# Design review: a nanobody against a Cellulomonas aerilata anti-sigma factor antagonist

Target sequence: MIGDGGRRESAVDASARTTTYGDHVVVHVAGDIDVHTVGLLRDHLGPPVEAGRDLVVDLSRVTFLDSTGLGVLVTARKKADVRGGRMQLVVAGERVMKVFRITALTRLFTIHPTLETALAT

Starting nanobody: QVQLVESGGGLVQAGGSLRLSCAASGSVSSILQMGWYRQAPGKERELVAAILIGYGTTYYADSVKGRFTISRDNAKNTVYLQMNSLKPEDTAVYYCAALSRRTMEPYWGQGTQVTVSS

Folding the sequences together gives this model.
Amino acid sequence: MIGDGGRRESAVDASARTTTYGDHVVVHVAGDIDVHTVGLLRDHLGPPVEAGRDLVVDLSRVTFLDSTGLGVLVTARKKADVRGGRMQLVVAGERVMKVFRITALTRLFTIHPTLETALAT
Amino acid sequence: QVQLVESGGGLVQAGGSLRLSCAASGSVSSILQMGWYRQAPGKERELVAAILIGYGTTYYADSVKGRFTISRDNAKNTVYLQMNSLKPEDTAVYYCAALSRRTMEPYWGQGTQVTVSS
Repeated sequence: MIGDGGRRESAVDASARTTTYGDHVVVHVAGDIDVHTVGLLRDHLGPPVEAGRDLVVDLSRVTFLDSTGLGVLVTARKKADVRGGRMQLVVAGERVMKVFRITALTRLFTIHPTLETALAT
Repeated sequence: QVQLVESGGGLVQAGGSLRLSCAASGSVSSILQMGWYRQAPGKERELVAAILIGYGTTYYADSVKGRFTISRDNAKNTVYLQMNSLKPEDTAVYYCAALSRRTMEPYWGQGTQVTVSS
């Protein structure tokens, strides 16, 4: 049963879960975020963004992030601004960090190397 | 390979408007983002505005938000930058860029000069 993706296949080897740490809402994301899995990310970001919460998106376990995933993140950031919330990211891997650098999204997001650092704000 | 051709730059008085165009040709199906960067003398090239291919999500540098609008004509593989309420500090060479998903490297246009006089 372990490794049988067909029965737990809500988003082919991708996952998200939401937790609360003090004043922060943390959305933990793992796996490949692309057109097939991006809905998982969007659905977890929606409620805290709409509520104007202080949101941290932990991408430290994300292995791949394409333009659809980037679009969801940018849209969420815009809405957080409108709702008076804050949105910060955790990016640990160089592969995903390169995506933020080459798209110049490092200028739009506050990005932390660890969840610990993000939560200290 | 992707080729980018910019047009629309020029001299304009402060408070005025300009519209830049960038037409992409070649291997355009691999583009994940198109955008505009600018470089003033003695400064580093900086993002101005970008549009993510797919859903068409846009984003802007804080210094231009509310004044500049990026848009895309899918049929012509062309992006536009509408620049309103121009300020002297907007004076720069403006470069179109296309980021290829395949190579993860930007393709650059030759640049077009925008000069805003006070």

The site on this anti-sigma factor antagonist is largely helical. The binder's CDR2 lies along target Ser67 to Lys78, while CDR3 covers target Val99, Ile102 and Thr103. Binder Gln33 and Tyr59 both hydrogen-bond to the backbone of that threonine.

Numbering is sequential along each chain, with no antibody scheme, and each variant modifies the best design so far. All structures and binding effects are computed and would need confirming by experiment.

## Glutamine 33 to arginine, leucine 99 to valine

This variant's predicted engagement with the target fades sharply. Binder Gln33 (CDR1) and Leu99 (CDR3) both originally touch target Thr103. The variant has no reliable pose, and neither substitution can be blamed alone.

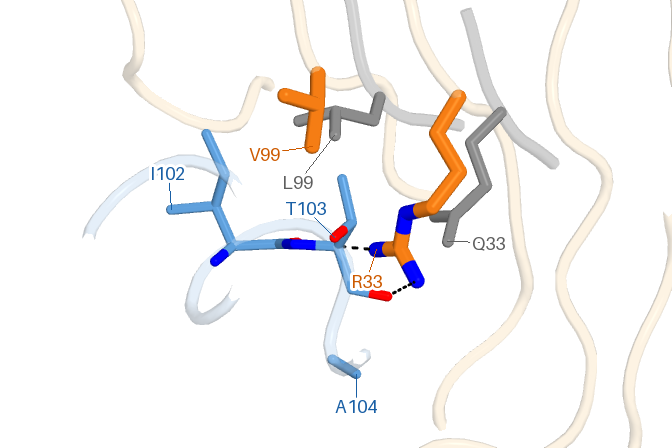
Glutamine 33 to arginine and leucine 99 to valine near target Ile102 and Thr103, with old side chains gray, new ones orange and target residues blue. The close-ups each come from a single predicted structure, whose polar contacts are dashed; the description keeps to bonds found in a majority of the models.

## Leucine 99 to tyrosine

Predicted binding with tyrosine here worsens. The ring keeps target Ile102 but loses Thr103, and new contacts elsewhere do not compensate. It may be too bulky to sit as leucine does.

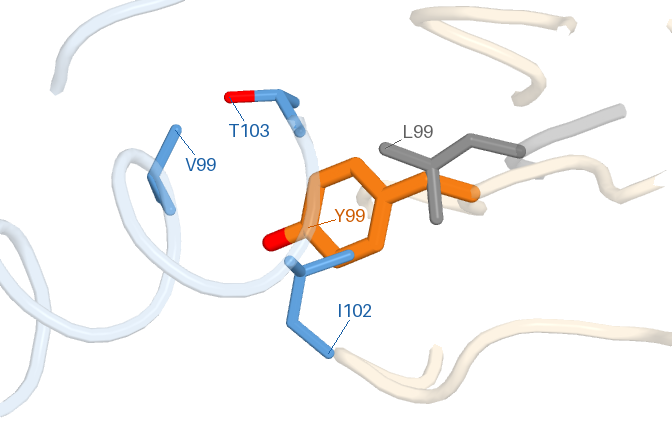
Leucine 99 to tyrosine beside target Val99, Ile102 and Thr103.

## Leucine 32 to asparagine, threonine 57 to lysine

The computed consequence for complex formation is a large loss. Binder Leu32 (CDR1) only grazes the target, whereas Thr57 (CDR2) rests on target Gly71 and Val74. A charge may suit that nonpolar patch poorly, but no dependable pose emerges to show it.

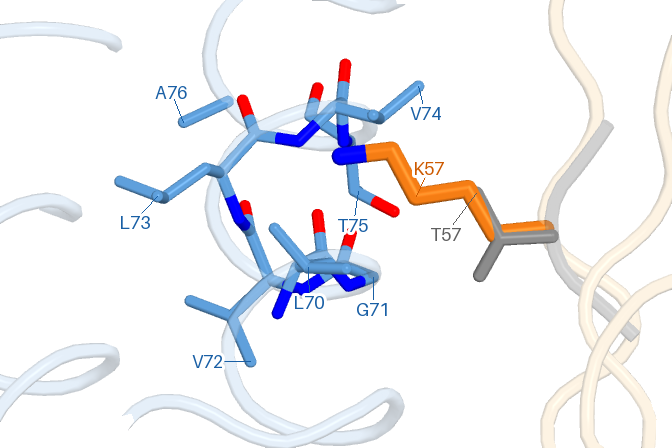
Threonine 57 to lysine, overlaid on the earlier pose near target Gly71 and Val74.

## Leucine 32 to isoleucine, tyrosine 55 to tryptophan

The prediction: a much worse binder. Binder Tyr55 (CDR2) originally lies against target Thr68. Both substitutions change side-chain shape, but the variant cannot be placed with confidence, leaving the cause open.

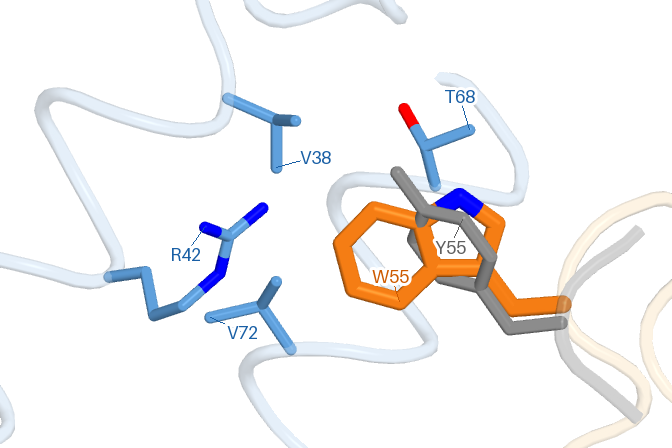
Tyrosine 55 to tryptophan near target Thr68 and Val72.

## Methionine 104 to glutamate

This CDR3 substitution strongly disfavors modelled binding. The methionine lies on target Val99 and Ile102, and glutamate yields no settled pose. Burying a carboxylate against those hydrocarbon side chains is probably costly.

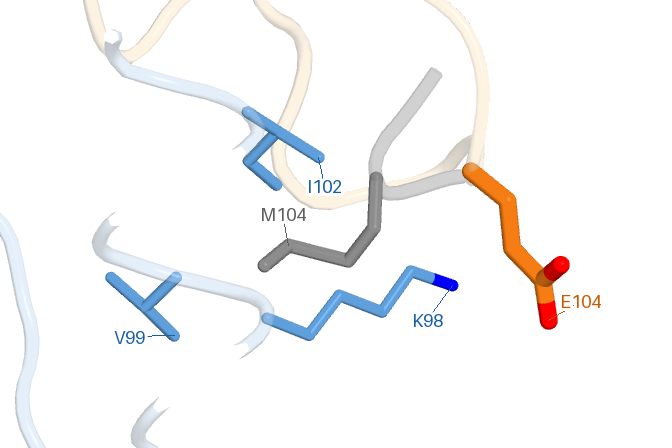
Methionine 104 to glutamate, overlaid on the earlier pose by target Lys98, Val99 and Ile102.

## Threonine 57 to valine

Engagement is predicted to intensify, and valine is carried forward. With a methyl replacing its hydroxyl, the residue keeps target Val74 and trades Gly71 for Lys78 and Leu108, plausibly a better hydrophobic match. The pose shifts too: binder Leu52 moves from target Leu70 to Val74, and binder Ile53 loses its backbone hydrogen bond to target Ser67.

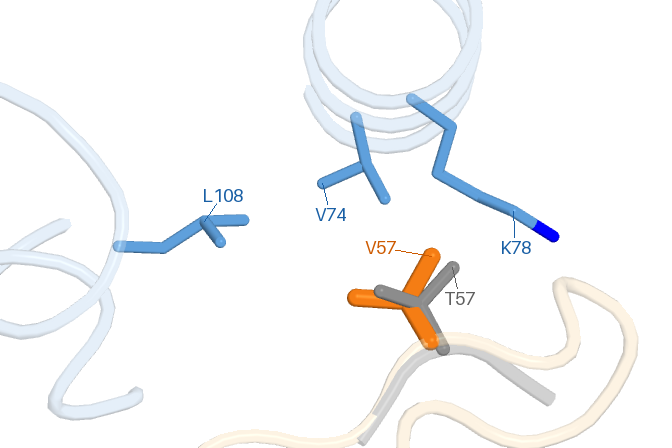
Threonine 57 to valine by target Val74, Lys78 and Leu108, with the old binder overlaid on the new pose.

## Leucine 99 to valine, methionine 104 to phenylalanine

Computed binding improves, and both substitutions are kept. Binder Met104 only brushes the target in the shifted pose, whereas phenylalanine reaches target Asp66, Ser67, Leu70, Val99 and Thr103. Binder Val99 retains target Ile102 but gives up Thr103. The smaller residue may make room for the ring, though their contributions are not separated.

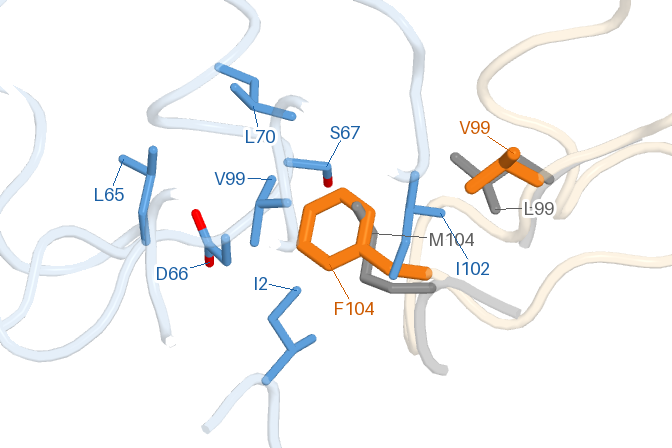
Leucine 99 to valine and methionine 104 to phenylalanine among target Asp66, Leu70, Val99 and Ile102.

## Glutamine 33 to leucine

For complex formation, the prediction is a steep loss. Leucine's side chain cannot make glutamine's hydrogen bond to the target Thr103 backbone, which may explain why no reliable pose remains.

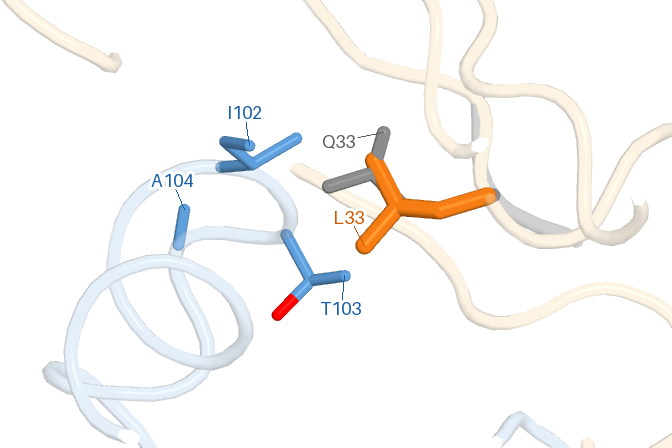
Glutamine 33 to leucine, overlaid on the earlier pose near target Thr103.

## Tyrosine 59 to isoleucine, arginine 101 to glutamine

This pair makes a far worse binder in the model. In CDR2, Ile59 keeps target Leu105 but loses Ala104, Arg107 and the hydrogen bond to Thr103. In CDR3, Gln101 touches target Phe64 and Asp66 in place of a backbone hydrogen bond to Ser67. Either set of losses could matter.

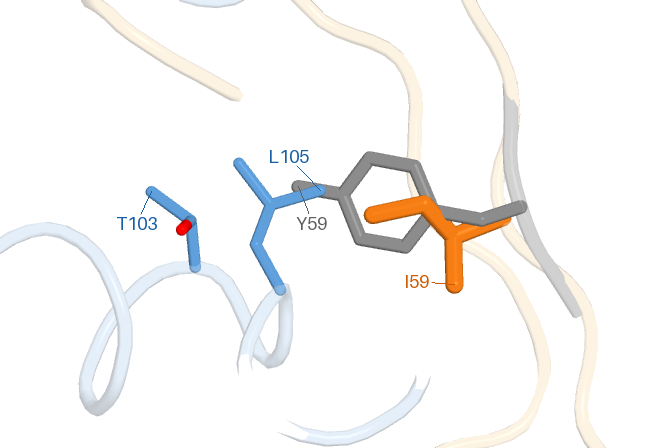
Tyrosine 59 to isoleucine by target Thr103 and Leu105, with the old binder overlaid on the new pose.

## Tyrosine 59 to phenylalanine

This substitution disfavors predicted binding. The ring still meets target Ala104, Leu105 and Arg107, but without its hydroxyl the bond to the Thr103 backbone disappears. That suggests the hydrogen bond adds something packing alone cannot supply.

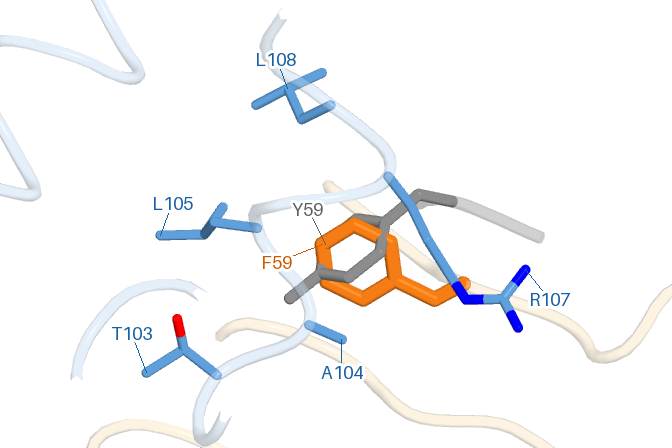
Tyrosine 59 to phenylalanine among target Thr103, Ala104, Leu105 and Arg107.

## Leucine 32 to phenylalanine, leucine 52 to methionine

Engagement is expected to fade. Binder Phe32 settles against target Ser67, Leu70 and Thr103, while Met52 (CDR2) exchanges target Val74 for Leu70. Binder Tyr55, Val57 and Tyr59 also lose contacts, suggesting that CDR2 sits less well.

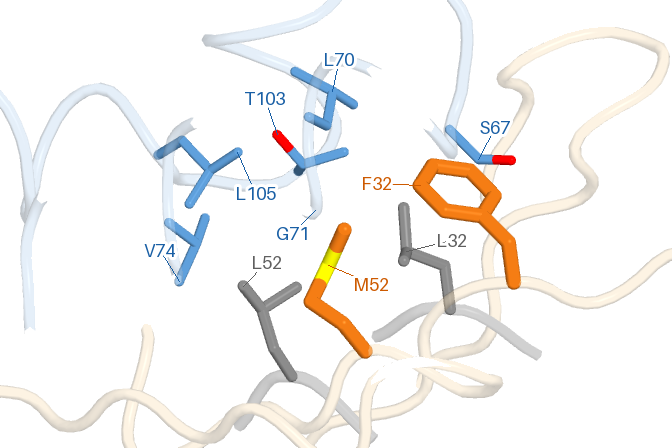
Leucine 32 to phenylalanine and leucine 52 to methionine near target Ser67, Leu70 and Val74.

## Leucine 32 to phenylalanine, threonine 58 to serine

Modelled binding holds about level, and the pair is not kept. Binder Phe32 again meets target Ser67, Leu70 and Thr103, while position 58 (CDR2) has no lasting contact either way. The added packing brings no evident benefit, and methionine becomes the likelier cause of the previous loss.

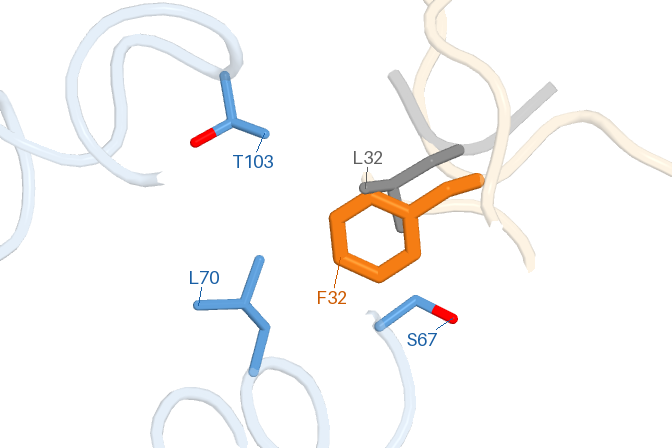
Leucine 32 to phenylalanine beside target Ser67, Leu70 and Thr103.

## Threonine 58 to serine, proline 106 to glutamine

The computed effect on complex formation is a gain, and both substitutions are carried forward. Binder Gln106 (CDR3) reaches target Ile102, where proline has no stable contact, and binder Ser58 still makes none. The new contact is a plausible cause, but glutamine is not tested alone.

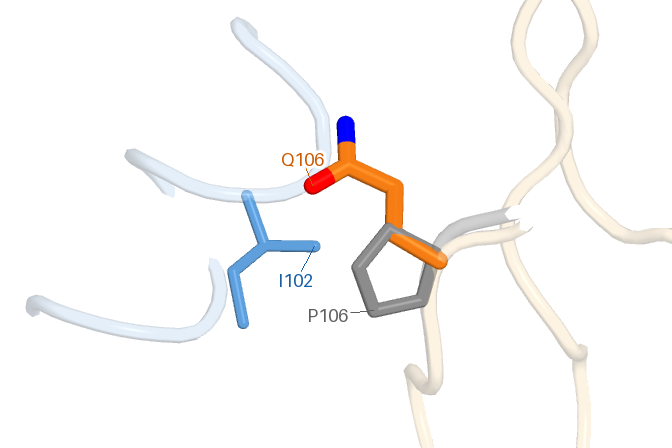
Proline 106 to glutamine beside target Ile102.

## Glutamine 106 to lysine

The prediction: essentially no change in binding, so glutamine stays. Lysine keeps the contact with target Ile102 and adds a hydrogen bond to its backbone. The cost of taking a charge partly out of water may offset that bond.

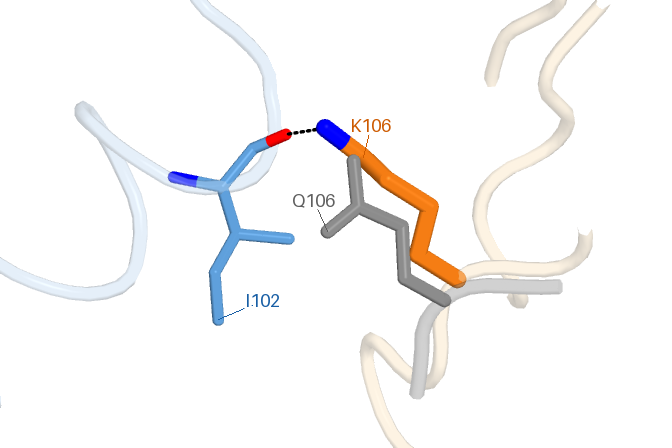
Glutamine 106 to lysine beside target Ile102.

## Glutamine 33 to arginine

On its own, this substitution disfavors computed binding. Arginine preserves the hydrogen bond to the target Thr103 backbone and adds packing there, so the contacts do not explain the decline. Its size or charge may be responsible.

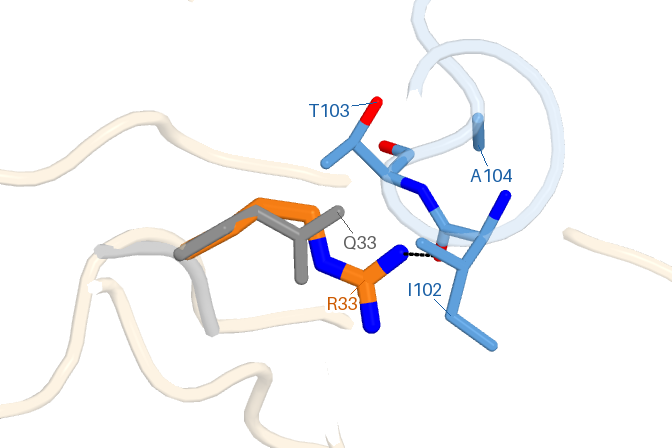
Glutamine 33 to arginine near target Ile102, Thr103 and Ala104.

## Tyrosine 55 to phenylalanine, valine 99 to phenylalanine

Predicted engagement falls steeply. Binder Phe99 spreads over target Val99, Ile102 and Thr103, and the pose shifts. Binder Phe55 moves toward target Thr68 and Val72, losing Val74 and the backbone hydrogen bond to Lys78. Bulk at binder position 99 may displace CDR2, although the missing hydroxyl could also contribute.

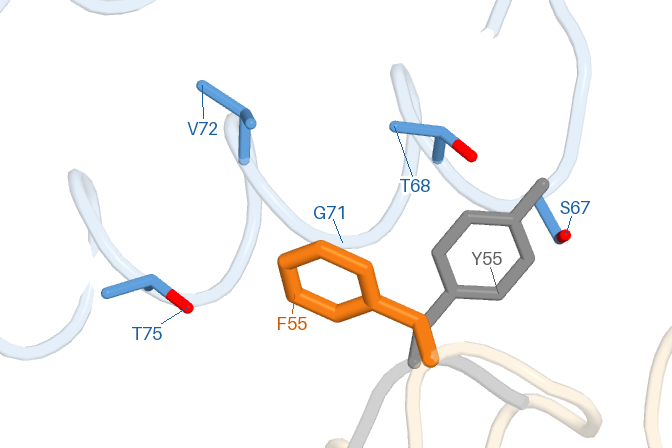
Tyrosine 55 to phenylalanine by target Thr68, Gly71 and Val72, with the old binder overlaid on the new pose.

## Valine 99 to glutamine, phenylalanine 104 to isoleucine

Modelled binding worsens greatly. The pose shifts, and binder Ile104 meets target Arg95, Lys98 and Ile102, away from the patch the ring covers. Binder Gln99 gains a hydrogen bond to the target Ile102 backbone, apparently too little to replace the lost packing.

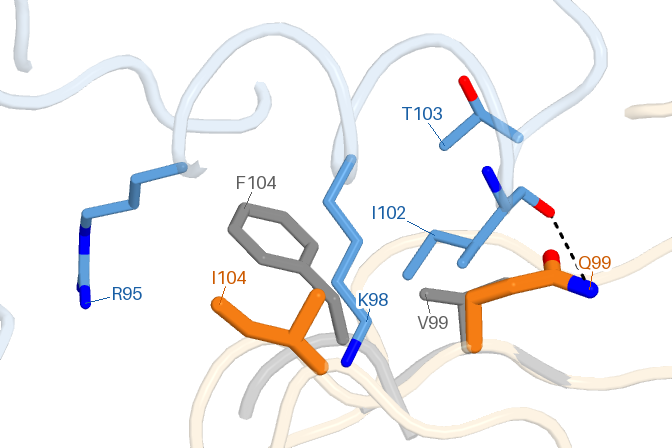
Valine 99 to glutamine and phenylalanine 104 to isoleucine by target Arg95, Lys98 and Ile102, with the old binder overlaid on the new pose.

## Valine 57 to lysine

The expected consequence for complex formation is a loss. Lysine keeps target Val74, Lys78 and Leu108 and forms a salt bridge with Asp81, but lies close to Arg77. Repulsion from that arginine, or a charge beside nonpolar residues, may outweigh the bridge.

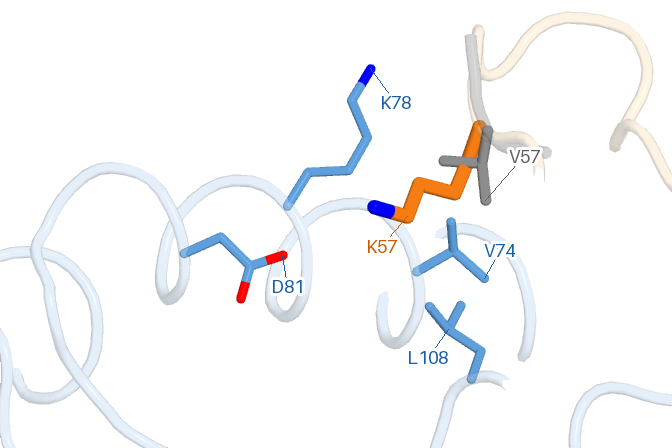
Valine 57 to lysine among target Val74, Lys78, Asp81 and Leu108.

## The resulting design

The best design overall combines threonine 57 to valine, threonine 58 to serine, leucine 99 to valine, methionine 104 to phenylalanine and proline 106 to glutamine. It is predicted to bind far better than the starting nanobody, with a confidently modelled interface.

Final nanobody: QVQLVESGGGLVQAGGSLRLSCAASGSVSSILQMGWYRQAPGKERELVAAILIGYGVSYYADSVKGRFTISRDNAKNTVYLQMNSLKPEDTAVYYCAAVSRRTFEQYWGQGTQVTVSS

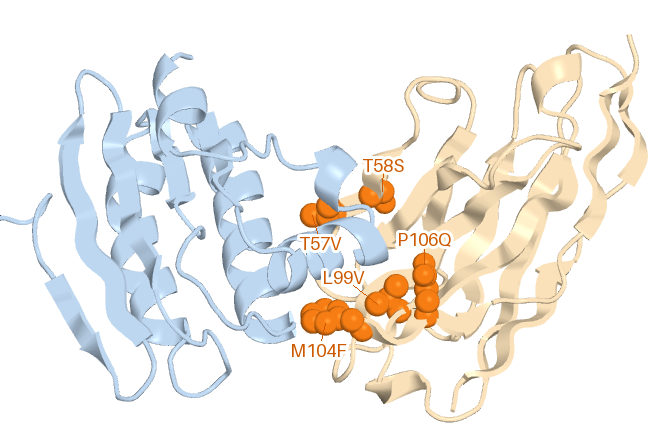
The final complex, with the target pale blue, the binder pale orange and side chains that differ from the start as orange spheres.

## What this target wants from a binder

The predictions favor hydrogen bonds to the target Thr103 backbone from binder Gln33 and Tyr59, with hydrophobic packing on either side. On one side, binder Val57 suits target Val74 and Leu108, supported by binder Leu52 and Tyr55. On the other, they favor an aromatic ring at binder position 104 against target Leu70 and Val99, paired with a small valine at binder position 99. At the edge, glutamine or lysine at binder position 106 reaches target Ile102, and framework Leu47 rests on target Ala104 and Arg107.

In the binder, the predictions argue against removing either hydrogen-bond donor, and against arginine at 33, lysine at 57, glutamate at 104 and probably aromatic bulk at 99. An added contact, even a salt bridge, does not by itself improve predicted binding.